# Designing a nanobody against a PAS domain-containing protein from Dietzia timorensis

A tryptophan on a helix is the landmark of this site on the target, a PAS domain-containing protein from Dietzia timorensis. The binder is a 126-residue nanobody. Every structure and binding effect described here is a computer prediction, with nothing measured.

Target sequence: MPMVVFNHQGVIIDVNDAFADVLGRLRGDLLGIPGRDLGFVNVESKLDDALLWLFAGVTESLSVCCQLTSGEGLPVWTEMHMSVSIGRDHSEVLAIVQDRTDEMWDSGSSRDFGS

Starting nanobody: QVQLVESGGGLVQAGGSLRLSCAASGNLSGKIAVGWYRQTPGSQRELVATIFRDNGNFAGNTNYVDSVKGRFTISGDNAKNTVYLQMSSLKPEDTAVYYCNLQRLDDRTRTLYSYWGQGTQVTVSS

In silico complex, binder last:
């Protein structure tokens, strides 16, 4: 199950192998970067918006559809199920990531990731 | 569903002030966040400030990017469904197209929806 963890600043502080495999990127290249840097070029990323809501404490969980960038520079269509997780020192956000690329490609239609 | 009308941009000398307005209409139910973003050519949009509407009032949390803290103030008028960005002590690096963004969280589905204005140009001359 692909998973990624963000800190209060929206920086990736943990990923599992399944998430790294979804993106075709090395775990070490993902750690320490802002989540917004995962967004695909010329596509509006909603990841920063989701993190803003969760860390503001307005909601404990939400879902967004985000188009991410693979290690080969290709779009990866994801649905992120995000929740606030209380770590030892600080609130963190856990995202469970579903790769929807085959569904988007096979159907010829896209879910509305923007509206 | 939601329409945003921005106004208040223009040309101003460094050290000057402007007030941007974002009037919202349509389905404004649920939890709302309104933000101002800015963009220069060749760069990605940058979040400038946000304000949350908590229980129907723009009295929720505000957030600012560090480069505008102490100079910009975001506020809302619930009666007019309008959010303002008061910009003071403007610098040439504040020159950008400013976009209003409204985000609405559906409490049932927990889906976050996002709507954008067309943008308004702010130009700060030295």
């Amino acid at each position: 199950m692909p998973m990624v963890v963000f800190n209060h600043q929206g920086v990736i502080i943990d990923v599992n192998d399944a998430f790294a495999d979804v993106l075709g990127r090395l775990r070490g290249d993902l750690l320490g970067i802002p989540g917004r840097d995962l967004g695909f070029v010329n596509v509006e990323s909603k990841l920063d918006d989701a993190l803003l809501w969760l860390f503001a404490g307005v909601t404990e969980s939400l879902s967004v559809c985000c188009q991410l960038t693979s290690g080969e520079g290709l779009p990866v269509w994801t649905e992120m199920h995000m929740s606030v997780s209380i770590g030892r020192d600080h609130s963190e956000v856990l995202a469970i990531v579903q790769d929807r690329t085959d569904e988007m490609w096979d159907s010829g239609s896209s879910r509305d990731f923007g509206s | 569903q939601v329409q945003l009308v921005e106004s208040g941009g223009g040309l101003v000398q460094a050290g000057g002030s402007l007030r941007l307005s974002c009037a919202a209409s349509g389905n404004l139910s649920g939890k709302i966040a309104v933000g101002w973003y800015r963009q220069t050519p060749g760069s990605q949009r940058e979040l400038v400030a946000t304000i949350f509407r908590d229980n129907g009032n723009f009295a929720g949390n505000t957030n600012y990017v560090d480069s505008v803290k102490g100079r910009f103030t975001i506020s809302g008028d619930n009666a007019k469904n309008t959010v303002y960005l008061q910009m003071s002590s403007l610098k040439p690096e504040d020159t950008a197209v400013y976009y209003c963004n409204l985000q609405r969280l559906d409490d049932r589905t927990r889906t976050l929806y996002s709507y954008w204005g067309q943008g308004t140009q702010v130009t700060v001359s030295s």

Numbering is sequential along each chain and follows no antibody scheme. At the start, target W53 is surrounded by the binder's K31 and A33 in CDR1, F52 in CDR2, and Q103, L105 and L112 in CDR3. Binder R110 hydrogen-bonds to a neighbouring target strand, and framework W116 meets target E44. Each mutant is made from, and compared with, the current lead, meaning the best design so far.

## 1. A33→H + Q103→E + L105→Y + R110→Y

Put simply, A33→H + Q103→E + L105→Y + R110→Y is predicted to make the binder stick far less tightly. The original A33, Q103 and L105 all lie against target W53, and Q103 hydrogen-bonds to both it and target D49. The mutant cannot be placed reliably, so its contacts are unknown. The new rings may crowd the tryptophan, and glutamate may repel the aspartate. The starting design remains the current lead.

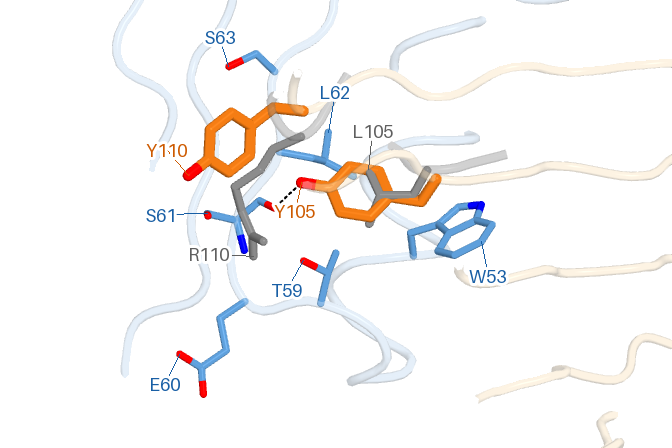
R110→Y and L105→Y near target W53, T59 and S61, with old side chains in gray, new ones in orange and target residues in blue. Throughout, dashed lines are the polar contacts of just the one model drawn; the text follows the consensus of the predictions, so the two can differ.

## 2. T111→Q

Here's what T111→Q does to the binder: it raises predicted affinity. Threonine at this CDR3 position only grazes target S63, whereas glutamine hydrogen-bonds to that residue's backbone. The longer side chain probably lets its amide reach the exposed edge of the strand. This mutant becomes the current lead.

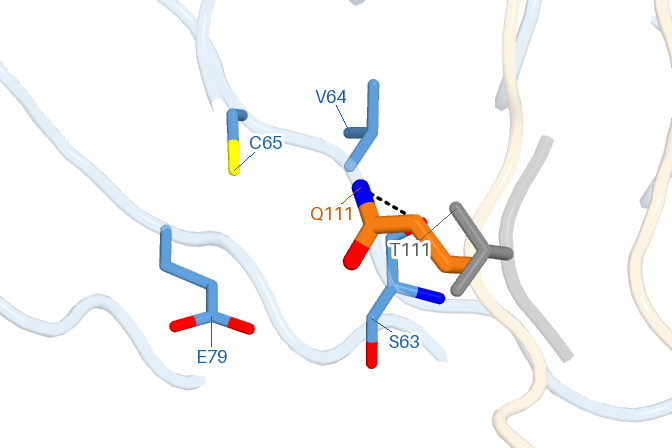
T111→Q beside target S63, V64, C65 and E79.

## 3. K31→T + L112→Y

The computed outcome of K31→T + L112→Y for target engagement is a large loss. In the current lead, K31 rests on target W53, while L112 sits among target D49, A50 and W53 and pairs its backbone with target S63. No dependable complex emerges for the mutant. Tyrosine may be too big for the leucine's niche, though shortening K31 could also matter. Neither substitution is kept.

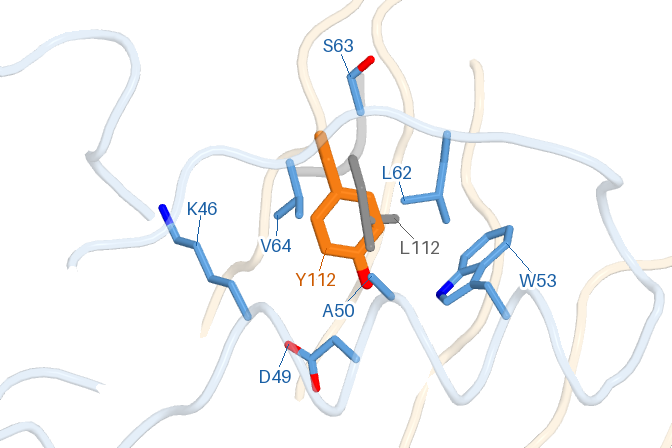
L112→Y laid onto the current lead's pose, among target D49, A50, W53 and V64.

## 4. L105→I + R110→N

L105→I + R110→N is expected to make the binder hold the target more tightly. Isoleucine keeps the leucine's contacts with target W53 and T59 and adds target L62. Asparagine trades the arginine's hydrogen bond to target T59 for bonds to the side chain and backbone of target S61, preserving the backbone pairing with target S63. Binder L112 also picks up target V64. CDR3 seems to fit the strand more closely, although neither substitution can be credited alone. Both pass into the current lead.

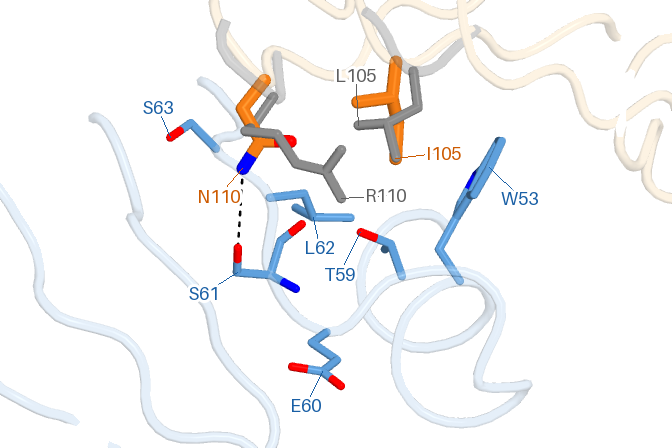
R110→N and L105→I with target W53, T59, S61, L62 and S63.

## 5. F58→Y + I105→L

What F58→Y + I105→L does is lower the modelled affinity. Binder position 58, in CDR2, has no lasting target contact with either ring. Leucine at 105 still touches target W53 and T59 but gives up target L62, which suggests that isoleucine's branching suits this hydrophobic patch better. An indirect effect of the tyrosine is not excluded. The current lead stands.

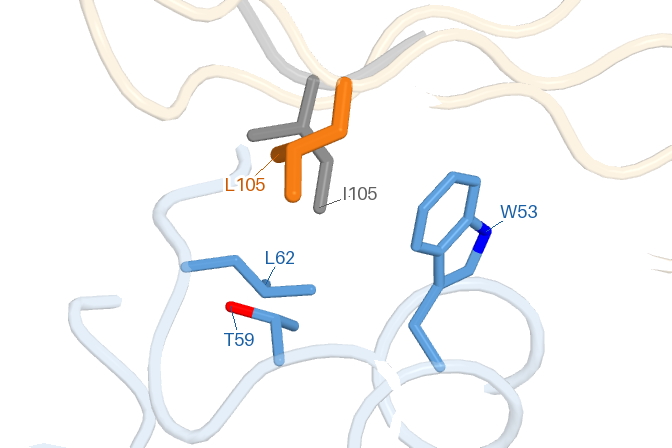
I105→L next to target W53, T59 and L62.

## 6. A33→P + T50→R + N110→Q + S114→R

For A33→P + T50→R + N110→Q + S114→R, the predicted outcome is a steep loss of engagement. The arginines replace residues that hardly reach the target, and each forms a salt bridge with target D49. However, Q110 loses the hydrogen bonds to target S61, and although P33 still meets target W53, binder K31 and F52 no longer do. The new charge pairs apparently cannot make up for the disturbed packing and lost bonds. The mutant is dropped.

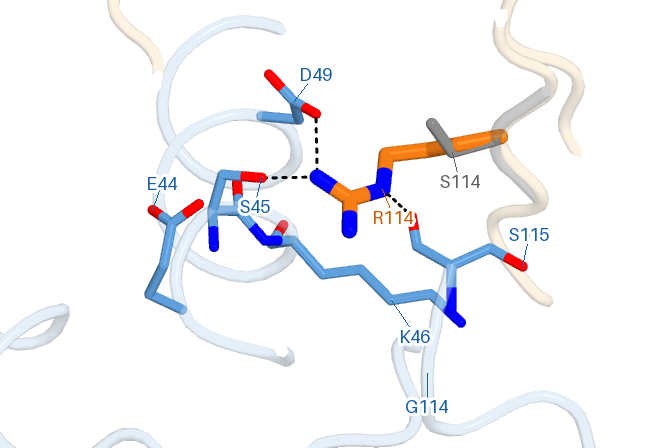
S114→R near target E44, K46 and D49.

## 7. A33→V

Put simply, A33→V is predicted to weaken binding greatly. Valine lies against target W53 just as alanine does, but binder F52 loses touch with target A56. The likely reading is that position 33 has little spare room, so even a modest branched side chain disturbs its neighbours. Alanine stays.

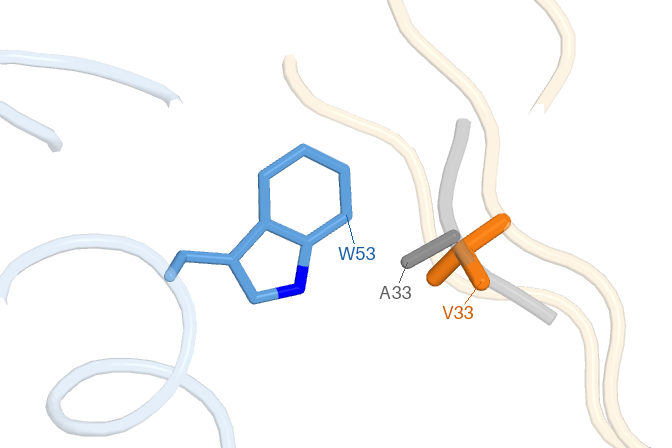
A33→V against target W53.

## 8. F52→R + I105→L + N110→R + S114→D

Here's what F52→R + I105→L + N110→R + S114→D does: it sharply lowers computed affinity. F52 covers target W53, A56 and V58, of which arginine retains only V58. L105 loses target L62, and R110 loses the bond to the backbone of target S61. The binder shifts, with K31 reaching target V58 and D114 forming a salt bridge with target K46. The lost hydrophobic packing plausibly outweighs these gains, and nothing is carried forward.

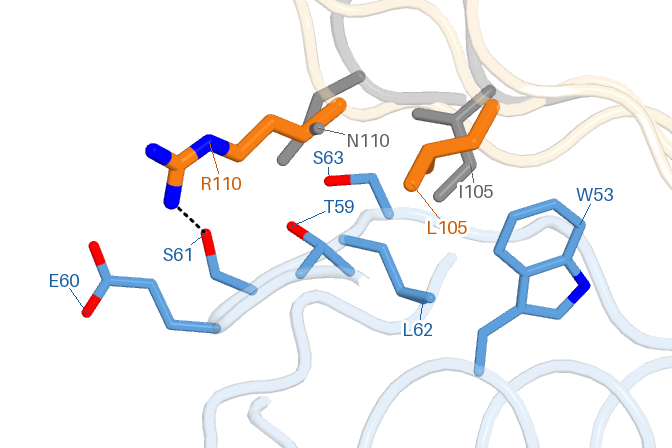
N110→R and I105→L with target W53, T59, S61 and L62.

## 9. I32→W + F52→I + I105→E + Y115→Q

The outcome of I32→W + F52→I + I105→E + Y115→Q is a large predicted loss of binding. Beforehand, I32 only brushes target W53 and binder Y115 has no stable contact, while F52 and I105 cover the tryptophan and its neighbours. The mutant's position on the target is uncertain. Removing the phenyl ring and putting a charge beside target L62 are both plausible causes. The current lead is unchanged.

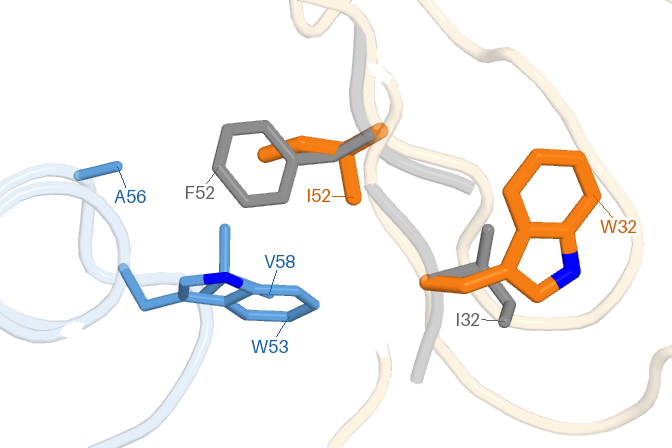
F52→I and I32→W laid onto the current lead's pose, near target W53, A56 and V58.

## 10. N57→S

N57→S is expected to leave the binder sticking about as tightly as before. Neither asparagine nor serine at this CDR2 position keeps in touch with the target, so exchanging these small polar residues presumably leaves the interface alone. The current lead retains N57.

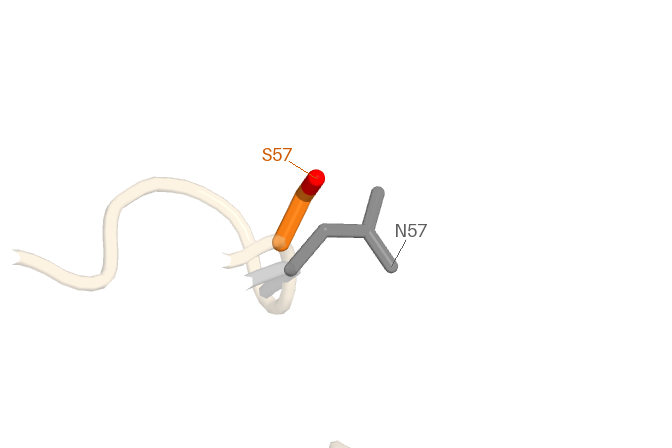
N57→S, with no target residue close enough to be drawn.

## 11. Q103→V + Y113→F

What Q103→V + Y113→F does is cut predicted affinity severely. Valine still touches target D49 and W53 but cannot make the glutamine's hydrogen bonds to them. Phenylalanine, lacking a hydroxyl, loses the tyrosine's hydrogen bond to target R111, and binder L112 comes away from target W53. Nonpolar contact seems a poor replacement for these polar bonds, though the cost cannot be divided between the substitutions. Both are discarded.

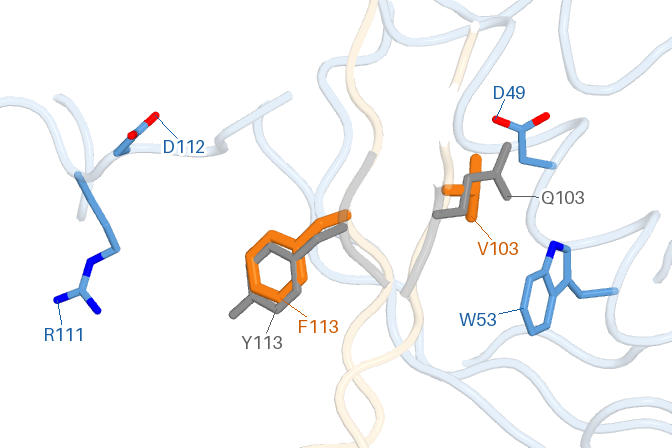
Q103→V and Y113→F with target D49, W53, R111 and D112.

## 12. S29→G + T50→I + D54→S + F58→Y

The modelled outcome of S29→G + T50→I + D54→S + F58→Y for target engagement is an improvement. Threonine at 50 scarcely reaches target L52, whereas isoleucine settles against it, and binder F52 now touches it too. Binder positions 29, 54 and 58 have no persistent contact before or after. Hydrophobic packing on the leucine is the visible change, but the other substitutions could act through loop shape or charge. All four join the current lead.

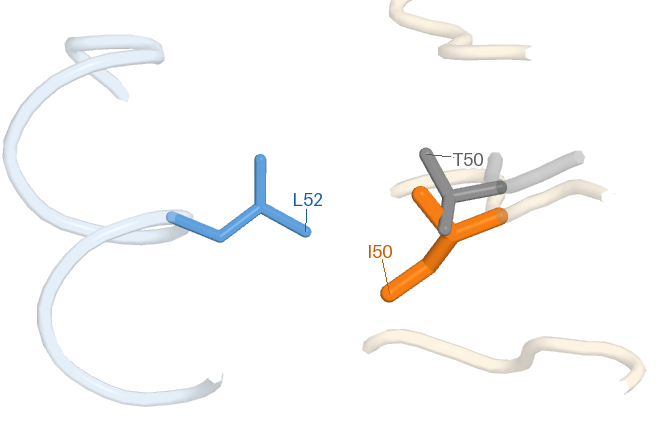
T50→I beside target L52.

## 13. Q103→E + I105→H + Q111→E + L112→R

In short, Q103→E + I105→H + Q111→E + L112→R is predicted to make the binder stick much less tightly. In the current lead, Q103, I105 and L112 form the CDR3 wall around target W53, and Q111 lies on target S63. The mutant yields no trustworthy bound arrangement. Polar or charged groups probably suit the hydrophobic positions 105 and 112 poorly, and E103 would face the like charge of target D49. None is kept.

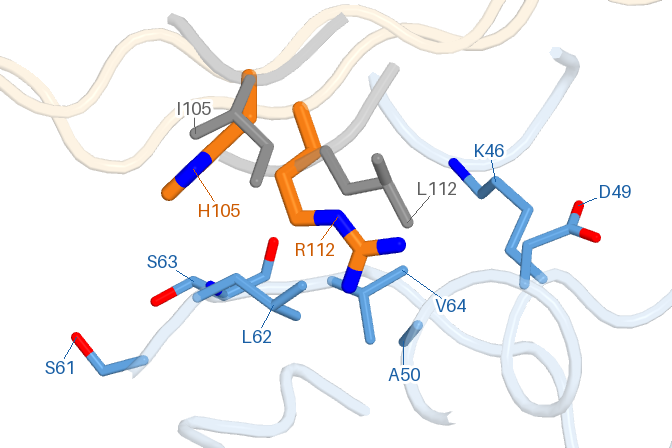
L112→R and I105→H laid onto the current lead's pose, near target D49, A50, L62 and V64.

## 14. A33→Y

Here's what A33→Y does to the binder: it greatly lowers expected affinity. Tyrosine keeps the contact with target W53 and extends to target L52. Meanwhile, binder I50 loses that leucine, and framework Y37 loses its hydrogen bond to target D49. As with valine, extra bulk here appears to unsettle the surrounding contacts. Alanine stays again.

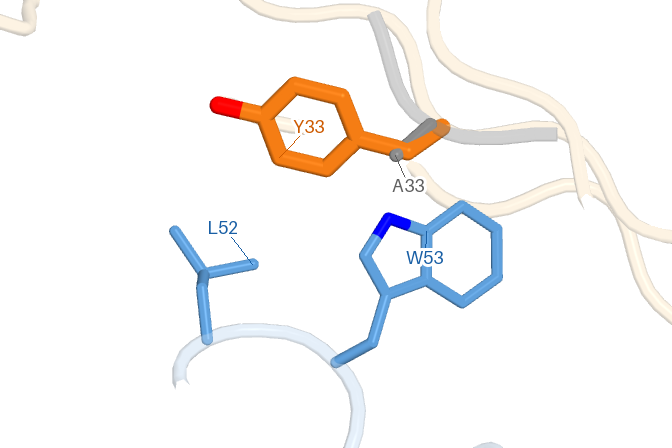
A33→Y with target L52 and W53.

## 15. I50→V + F52→S + I105→K + Y113→D

For I50→V + F52→S + I105→K + Y113→D, the computed outcome is a heavy loss of engagement. V50 still meets target L52, and S52 hydrogen-bonds to the backbone of target A56, but the phenylalanine's contacts with target L52, W53 and V58 vanish. K105 keeps only target W53, and D113 has no stable partner. The binder shifts, breaking the hydrogen bonds from Y37 to target D49, Q103 to target W53, and N110 to the backbone of target S61. Thinning the hydrophobic ring around the tryptophan probably lets it slide. The current lead stands.

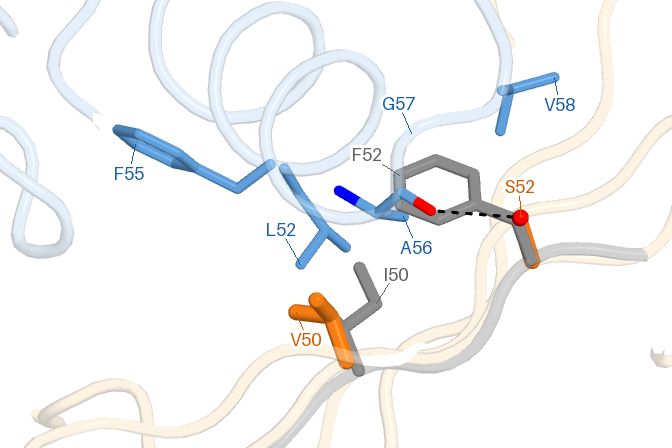
F52→S and I50→V near target L52, A56 and V58, with the old binder laid onto the new pose.

## 16. N101→H + N110→M

Put simply, N101→H + N110→M is predicted to loosen the binder's grip. Histidine adds only glancing contact with target E44 and D49. Methionine preserves the backbone pairing with target S63 but loses the asparagine's hydrogen bonds to target S61, and binder F52 slips off target L52. The missing amide at 110 is a likely cause, although it is not tested alone. The mutant is set aside.

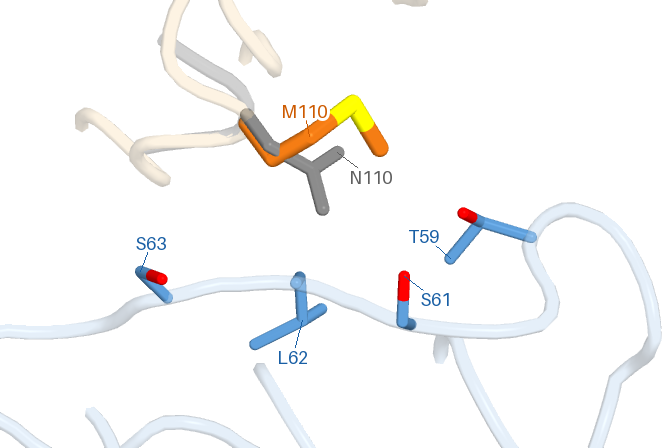
N110→M beside target T59, S61, L62 and S63.

## 17. I50→N

What I50→N does is leave predicted affinity roughly unchanged. Asparagine only skims target L52, where isoleucine rests against it, so the contacts do not explain the tie. The result suggests that this packing is dispensable, and it cautions against crediting isoleucine alone for the gain in mutant 12. The current lead keeps I50.

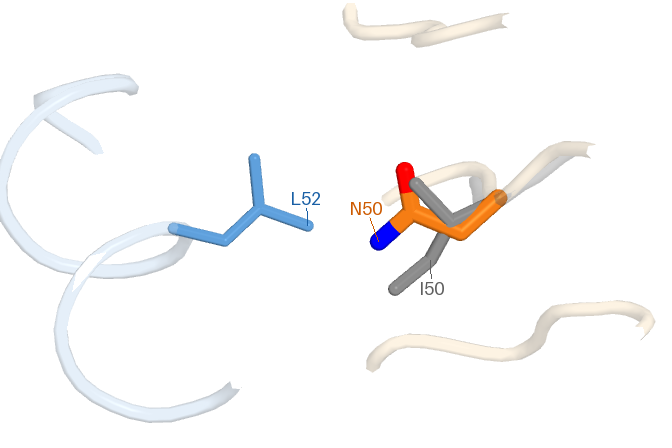
I50→N next to target L52.

## The final design

The best design overall is mutant 12, which is predicted to bind far better than the start and has a confidently modelled interface. It carries S29→G + T50→I + D54→S + F58→Y + L105→I + R110→N + T111→Q.

Final nanobody: QVQLVESGGGLVQAGGSLRLSCAASGNLGGKIAVGWYRQTPGSQRELVAIIFRSNGNYAGNTNYVDSVKGRFTISGDNAKNTVYLQMSSLKPEDTAVYYCNLQRIDDRTNQLYSYWGQGTQVTVSS

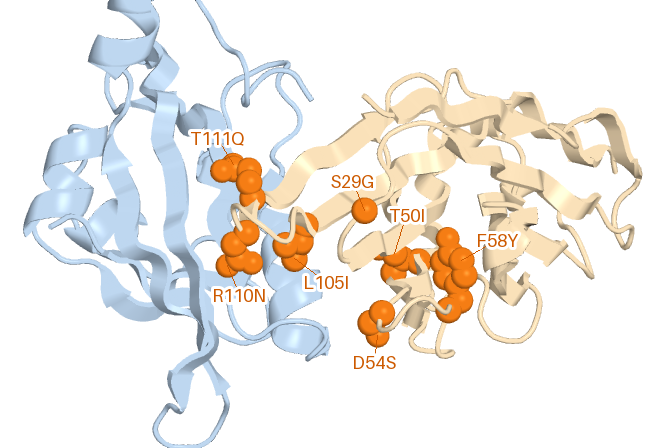
The whole final complex, with the target in pale blue, the binder in pale orange and side chains that differ from the start as orange spheres.

## What this target wants from a binder

The predictions favor a snug, mostly hydrophobic collar around target W53. On the binder, that means an aromatic F52, a branched I105, an aliphatic L112 and a small A33, with the amide of Q103 hydrogen-bonding to target D49 and W53. Only the preference at 33 rests on single substitutions, and the others are inferred from combinations.

Along the target strand, the predictions favor backbone pairing with target S63, supported by a short amide at binder 110 for target S61 and by glutamine at binder 111. The framework completes the interface, with Y37 bonded to target D49 and with R45 and W116 at target E44. Binder position 50 accepts isoleucine or asparagine, and 57 accepts asparagine or serine.

The changes to avoid, by these predictions, are added bulk at binder 33, charged or much larger residues in place of the hydrophobic ones at 52, 105 and 112, and loss of the hydrogen bonds from 103 and 110. New salt bridges to target K46 or D49 are not expected to rescue a design that gives up its packing around the tryptophan.